# Fitting an antibody to a YwqK family antitoxin

The surface this antibody covers is a stretch of β-strands and adjoining loops, where aromatic and aliphatic side chains lie among charged ones. It belongs to a bacterial YwqK family antitoxin, part of a toxin-antitoxin system.

Target sequence: MNEELVVDGERVDRYANGTVKAVGHVRDGQLDGAWRWYRIDGSLMRTGQFDLGVQVGQWQTFDRTGRLVKTTTFKPRPVA

Starting antibody Fv: VH: EVQLVESGGSVVQPGRALRLSCAASGITLSDYFMYWVRQAPGKGLEWLGVIFKGSSDTYYADSVKGRFTISRDNSKNTLYLQMNSLRIEDTAVYYCAKARDSPSPGGYLMDVWGQGTTVTVSS VL: QSVLTQPRSVSGSPGQSVTISCTGTSSDVISLAFISWYQQHPGKAPKFMIYDVSKRASGVPDRFSGSKSGNTASLIISGLQAEDEADYYCSSPGDDEATVFGGGTQLTVL

Predicted starting complex, target first:
Amino acid sequence: MNEELVVDGERVDRYANGTVKAVGHVRDGQLDGAWRWYRIDGSLMRTGQFDLGVQVGQWQTFDRTGRLVKTTTFKPRPVA
Amino acid sequence: EVQLVESGGSVVQPGRALRLSCAASGITLSDYFMYWVRQAPGKGLEWLGVIFKGSSDTYYADSVKGRFTISRDNSKNTLYLQMNSLRIEDTAVYYCAKARDSPSPGGYLMDVWGQGTTVTVSS
Amino acid sequence: QSVLTQPRSVSGSPGQSVTISCTGTSSDVISLAFISWYQQHPGKAPKFMIYDVSKRASGVPDRFSGSKSGNTASLIISGLQAEDEADYYCSSPGDDEATVFGGGTQLTVL
């Protein structure tokens, strides 16, 4: 899916073969809330979350067997 | 303080094999996702593959999958790139790189690079 | 696999600002949240400059900045100096654990 407008709500991006690449929500044209990324074989690659485009909270990366291999924690979104 | 030093580049004929080394100092290699990236003469950077921190799990670019193998020897704190069935188009400077310690997702932040080792494949 | 498109070359005079663009497809919008920039002088290894669109790596002067709009990320270099003459590469996540580099932009300081 290319060249389309960024639309609020649930968003699913897919690989060319149709399997899910990323899934989450968009609000005010920005990534917001929980997001998940998958490999082409369907295995979960990464989880994390955004606060209106800003990475926040715990982000986790998994290997192809489902084992957690990396955790990064981000501070809350700064007050503007 | 962190240094990565590649070695093993040479001139070889097509079809031959070559092993590159990346010796690390100032870090323990197995604590990081580690990468190989190459650059053909006059061309851009091409990511080749990654080895995961804490394991031997690897992922490769399609251009080298099946021919190249990344490995690590923790007792020598050294990363390897085994290159088999070399082709003329594999001619490049080969870099190893370290993932940033606390990155955003994945291992696509390469904060420390070696100076590279040159591989020339010619008849 | 995603493609990142950069202009082949840009130029500017000392003291001016230049912008180097890095454009992906619409499927890259999510990946472009993680865009990074590398500087490479001739014969040298790449140097990590910008990550997560706009964050500067340690030791990078604040005249280097990054931004993004839609499917285009930008590296902005203000107050150009002669030593800024180099090649610049954008990078983002690709499929799975892959990393994608743009084709590179040669910056000339006139």

The structures and binding effects described here are inferred by computation, not observed in experiments. Antibody residues carry the label VH or VL and are numbered sequentially along each chain; residues without a chain label belong to the target. Each candidate is made from the best design so far, called the template, and compared with it.

## 1. VH S102→R

What happens when VH S102→R puts a long, positive side chain into CDR-H3?

Result: The calculation disfavors it. The serine only grazes target T72, and the arginine candidate cannot be placed reliably, so contacts do not explain the setback. The starting design remains the template.

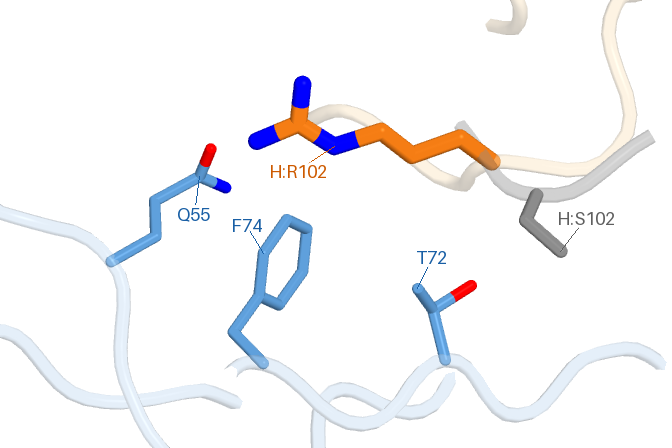
VH S102→R overlaid on the template's pose, with the old side chain gray, the new one orange, and target Q55, T72 and F74 blue. The close-ups each come from a single predicted structure, whose polar contacts are dashed; the text follows the consensus of the predictions, so the two can differ.

## 2. VL A33→V + VL E97→D

How does VL A33→V + VL E97→D fare, enlarging a CDR-L1 side chain and shortening a CDR-L3 acid?

Result: The pair comes out ahead in the prediction and becomes the template. Valine rests against target L31, whereas alanine had no consistent partner. Aspartate keeps the salt bridge to target R39 and also packs against it, while VL D28 gains a bridge to target K21. Either mutation, or both, could be responsible.

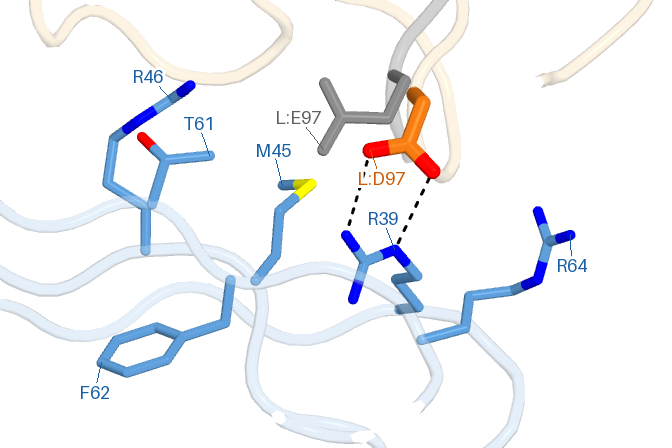
VL E97→D with target R39, M45, R46 and R64.

## 3. VH F33→M + VL V33→A

What follows from VH F33→M + VL V33→A, which removes a CDR-H1 ring and restores the CDR-L1 alanine?

Result: This candidate comes out behind and is set aside. The phenylalanine lay against target K70 and the valine against target L31, but neither replacement holds a steady contact. The VL D28 bridge to target K21 also disappears. Lost packing is a plausible cause, though the two mutations cannot be judged separately.

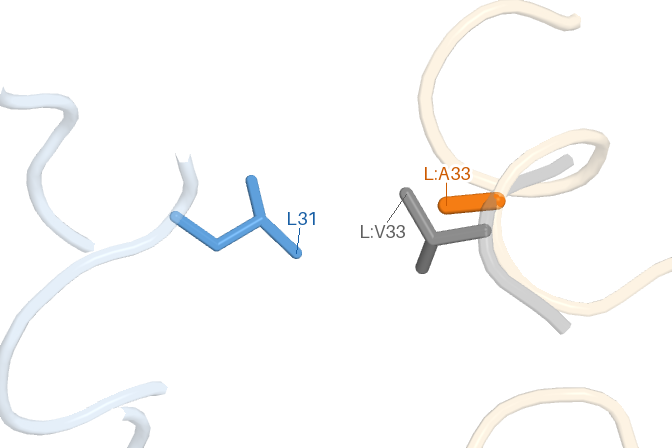
VL V33→A with target L31.

## 4. VH D101→L

How does the calculation treat VH D101→L, exchanging a CDR-H3 acid for a hydrophobic residue?

Result: It is disfavored, and the template stands. Aspartate brushes target K70 and T72, while leucine brushes only K70, and VL D28 again loses its salt bridge. A negative charge probably suits the nearby lysine even without close contact.

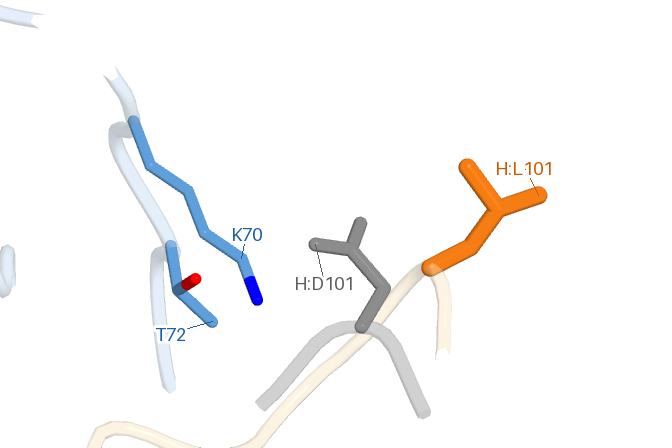
VH D101→L with target K70 and T72.

## 5. VL S27→T + VL D97→Y

What comes of VL S27→T + VL D97→Y, adding a methyl group in CDR-L1 and an aromatic ring in CDR-L3?

Result: The pair falls far behind in the prediction and is dropped. In the template, the serine lightly touches target E4 and D13, and the aspartate pairs with target R39. The candidate has no dependable modelled arrangement. Losing that charge pair may be the cause, but the threonine could contribute.

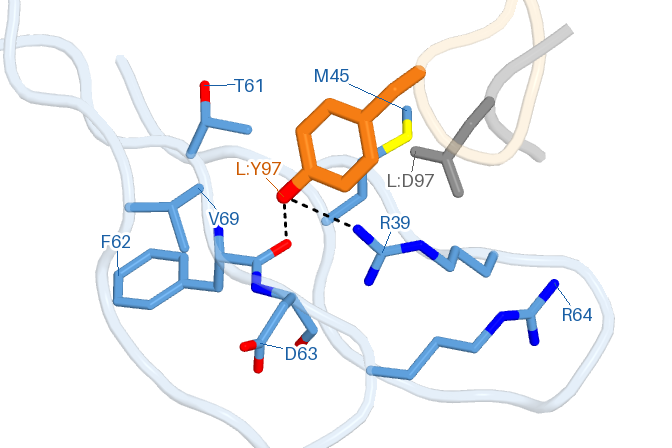
VL D97→Y with target R39, M45, D63 and R64.

## 6. VH K53→E

What does reversing a CDR-H2 charge with VH K53→E do?

Result: The calculation favors it, and it joins the template. The lysine lay against target K70, putting positive beside positive. Glutamate keeps that packing and adds a salt bridge, so the gain likely comes from turning repulsion into attraction. VH D57 also acquires a hydrogen bond to the backbone of target R64.

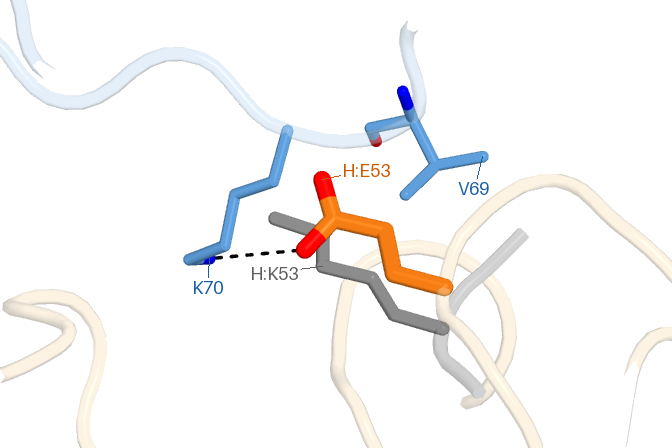
VH K53→E with target V69 and K70.

## 7. VL I30→D

Where does VL I30→D land, replacing a hydrophobic CDR-L1 residue with a small acid?

Result: It comes out ahead and is carried forward. Isoleucine packed against target W37, whereas aspartate forms a hydrogen bond with it. Tryptophan is largely hydrophobic, but its ring NH can donate to a carboxylate, which may explain the preference. Elsewhere, VH S55 gains a hydrogen bond to target D63.

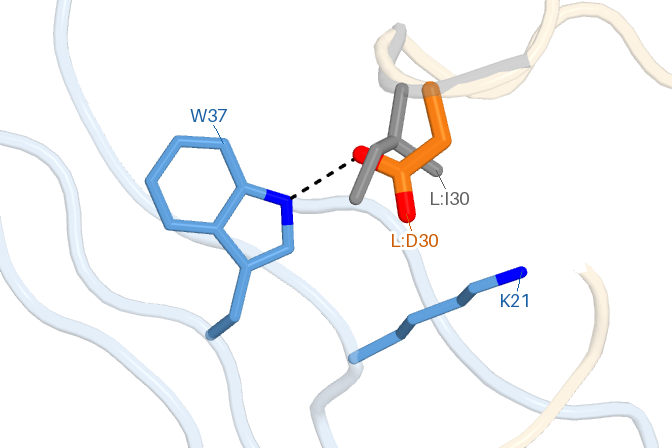
VL I30→D with target K21 and W37.

## 8. VH P105→E + VL D95→F

What if VH P105→E + VL D95→F adds an acid to CDR-H3 and trades one for a ring in CDR-L3?

Result: The combination is strongly disfavored, leaving the template unchanged. The proline sat against target R46 and W59, and the aspartate touched target Y15 while bridging to K21. Both sets of contacts may matter, but the candidate's placement is too uncertain to show what replaces them.

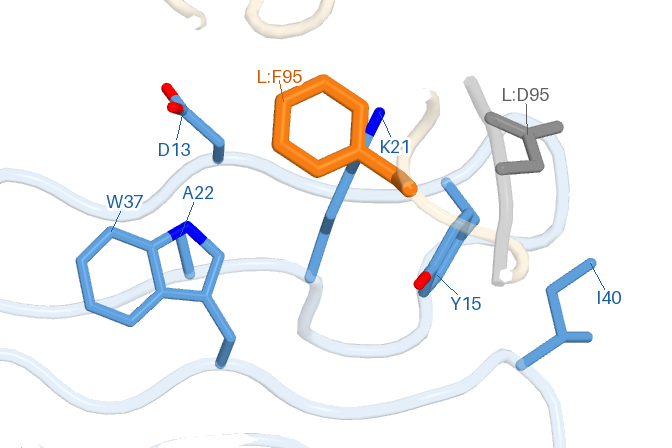
VL D95→F overlaid on the template's pose, with target Y15, K21, W37 and I40.

## 9. VH D57→E

What is the effect of lengthening a CDR-H2 acid through VH D57→E?

Result: The prediction is about level, so aspartate stays. Both acids pack against target D63 and R64, hydrogen-bond to the R64 backbone and sit near the like charge of D63. Glutamate adds a salt bridge to R64, and the VH P105 backbone gains a hydrogen bond to target R46, yet these additions bring no clear benefit.

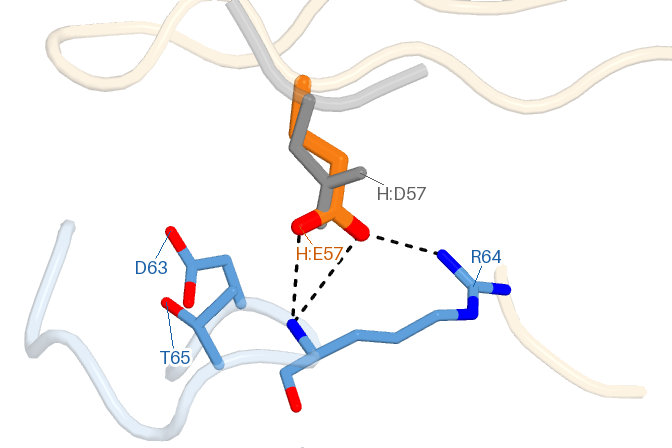
VH D57→E with target D63, R64 and T65.

## 10. VL S27→N

How does VL S27→N fare, swapping a CDR-L1 hydroxyl for an amide?

Result: It roughly ties with the template and is not adopted. The backbone hydrogen bond to target R11 persists, and asparagine also touches and hydrogen-bonds to target E4. Polar groups give up water to meet each other, which may cancel the gain.

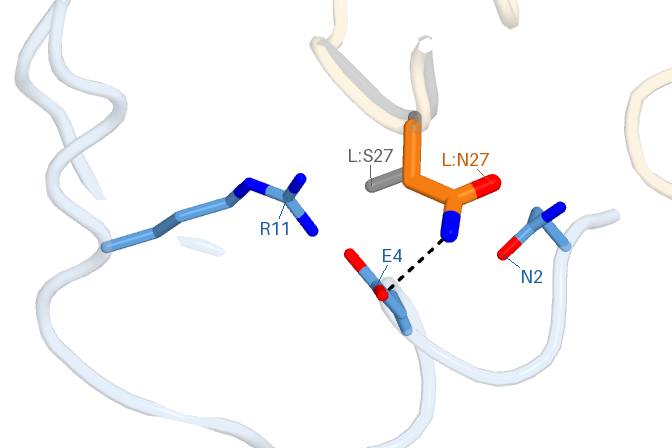
VL S27→N with target N2, E4 and R11.

## 11. VH F33→W

What happens when VH F33→W enlarges the CDR-H1 ring?

Result: The candidate comes out behind, and phenylalanine is retained. In the current template it rests on target V69. Tryptophan reaches both V69 and T61, and VH E53 now touches V69 too. The added contacts do not explain the decline, though the larger ring may fit less comfortably.

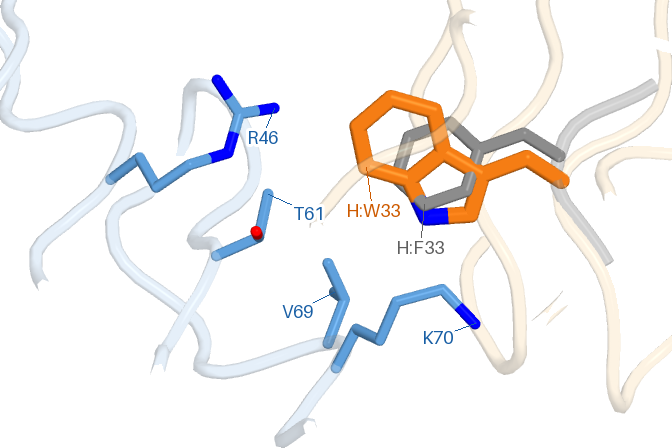
VH F33→W with target R46, T61, V69 and K70.

## 12. VL D97→R

What does reversing a CDR-L3 charge with VL D97→R do?

Result: The calculation disfavors it heavily, and the template holds. By now the aspartate bridges to both target R39 and R64. No trustworthy structure emerges for the arginine candidate, but it would presumably replace those attractions with repulsion. Together with candidate 5, this suggests that the position needs an acid.

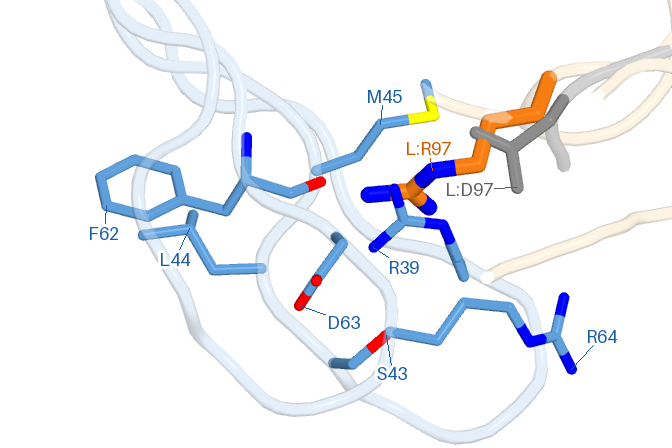
VL D97→R overlaid on the template's pose, with target R39, M45, D63 and R64.

## 13. VL D96→E

How does the neighboring CDR-L3 acid respond to lengthening by VL D96→E?

Result: The prediction hardly moves, and the template is kept. Either acid packs against target R39 and I40, hydrogen-bonds to the I40 backbone and bridges to R64. Glutamate also reaches target Y15, while VL D97 loses its packing against R39. Both lengths appear to serve.

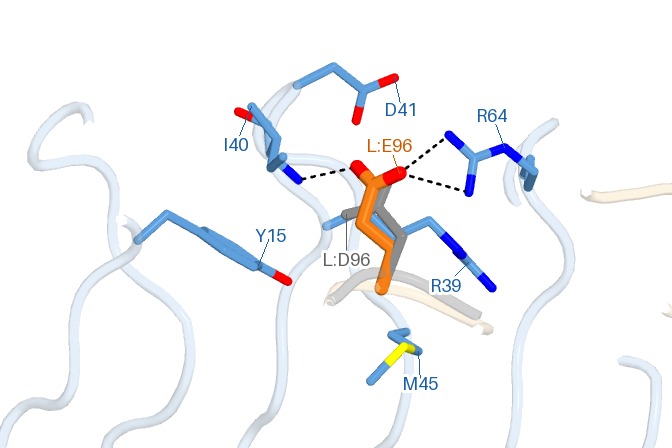
VL D96→E with target Y15, R39, I40 and R64.

## 14. VH Y59→W + VH S104→L

What comes of adding bulk to CDR-H2 and CDR-H3 with VH Y59→W + VH S104→L?

Result: The pair is disfavored and goes no further. Tryptophan lies against target R64 as tyrosine did, and leucine reaches target R46 where serine had no lasting contact. VH P105 gains packing on target T61, and VL D30 bridges to R46.

However, VH F33 leaves target V69, VH S55 loses its hydrogen bond to D63, and VH D57 stops packing against R64. These losses may outweigh the gains, though neither mutation can be singled out.

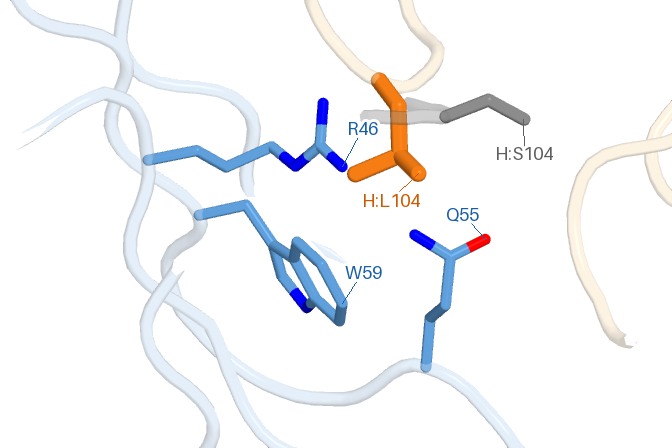
VH S104→L with target R46, Q55 and W59.

## 15. VL D28→S + VL G94→A

Where does VL D28→S + VL G94→A land, removing a CDR-L1 charge and adding a CDR-L3 methyl group?

Result: It comes out behind the template, which stays. The aspartate sat near the like charge of target D13 but bridged to K21, whereas serine merely skims R11 and D13. Alanine's backbone hydrogen-bonds to K21, which glycine scarcely touched.

Target R64 also changes partners, losing VL D96, VL D97 and VH Y59 while gaining a salt bridge to VH D57 and a hydrogen bond to the VH T58 backbone. The lost VL salt bridges are a plausible cost of the pair.

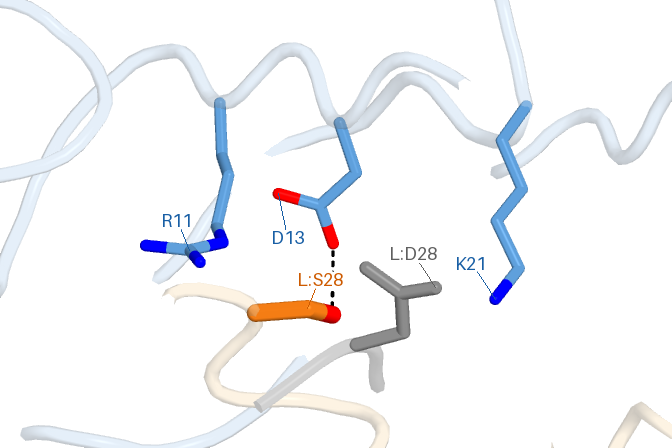
VL D28→S with target R11, D13 and K21.

## 16. VL D52→N

What follows when VL D52→N neutralizes an acid in CDR-L2?

Result: The calculation is essentially indifferent, and the template is unchanged. Both residues make only glancing contact with target Q55, so the charge probably matters little here.

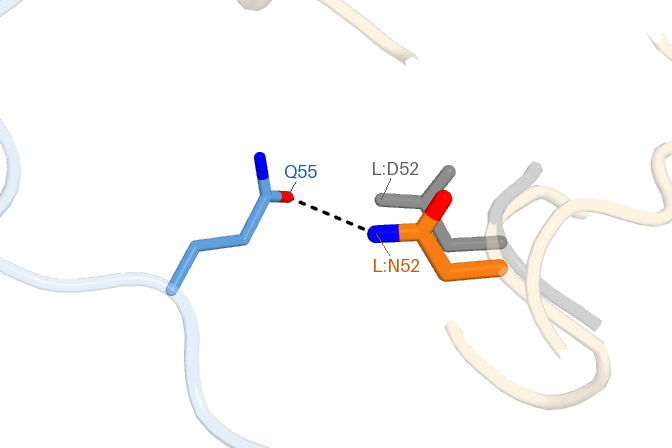
VL D52→N with target Q55.

## What the predictions favor

The best design is candidate 7, which carries VH K53→E + VL I30→D + VL A33→V + VL E97→D. It comes out far ahead of the start, and its interface is predicted with confidence.

Final sequence: VH: EVQLVESGGSVVQPGRALRLSCAASGITLSDYFMYWVRQAPGKGLEWLGVIFEGSSDTYYADSVKGRFTISRDNSKNTLYLQMNSLRIEDTAVYYCAKARDSPSPGGYLMDVWGQGTTVTVSS VL: QSVLTQPRSVSGSPGQSVTISCTGTSSDVDSLVFISWYQQHPGKAPKFMIYDVSKRASGVPDRFSGSKSGNTASLIISGLQAEDEADYYCSSPGDDDATVFGGGTQLTVL

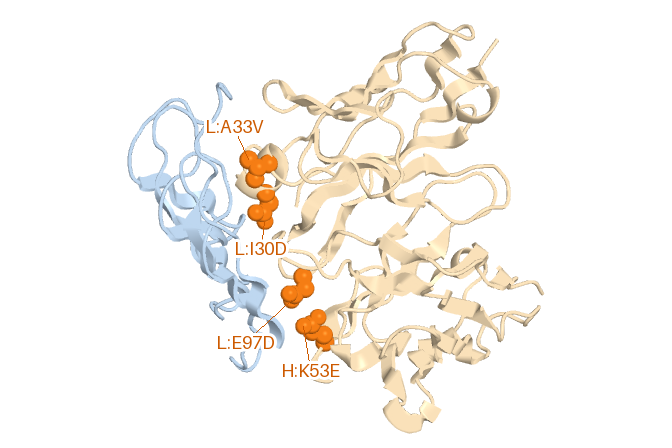
The final complex, with the target pale blue, the antibody pale orange and side chains that differ from the start as orange spheres.

Above all, the predictions favor acids facing this target's lysines and arginines. VL D28 and VL D95 meet target K21, VL D96 and VL D97 engage R39 and R64, and VH E53 and VH D101 pair with K70. A small acid is also preferred over isoleucine at VL 30, where it hydrogen-bonds to target W37. Aspartate and glutamate serve about equally at VH 57 and VL 96.

Packing accompanies these charges. VH F33 rests on target V69, and phenylalanine is preferred there over tryptophan. The rings of VH F52 and VH Y59 lie against target D63 and R64, while VH P103 covers T72 and F74 and VH P105 covers R46 and W59. VL V29 sits against target L31 and W35, and VL F34 against W37. Most of these roles rest on the modelled structure rather than on individual mutations.

The predictions argue against a positive charge at VL 97, an arginine at VH 102, and the removal of acids that face basic target residues. They also give no support to enlarging a side chain simply to add contacts, since several candidates that touch more of the target come out level or behind.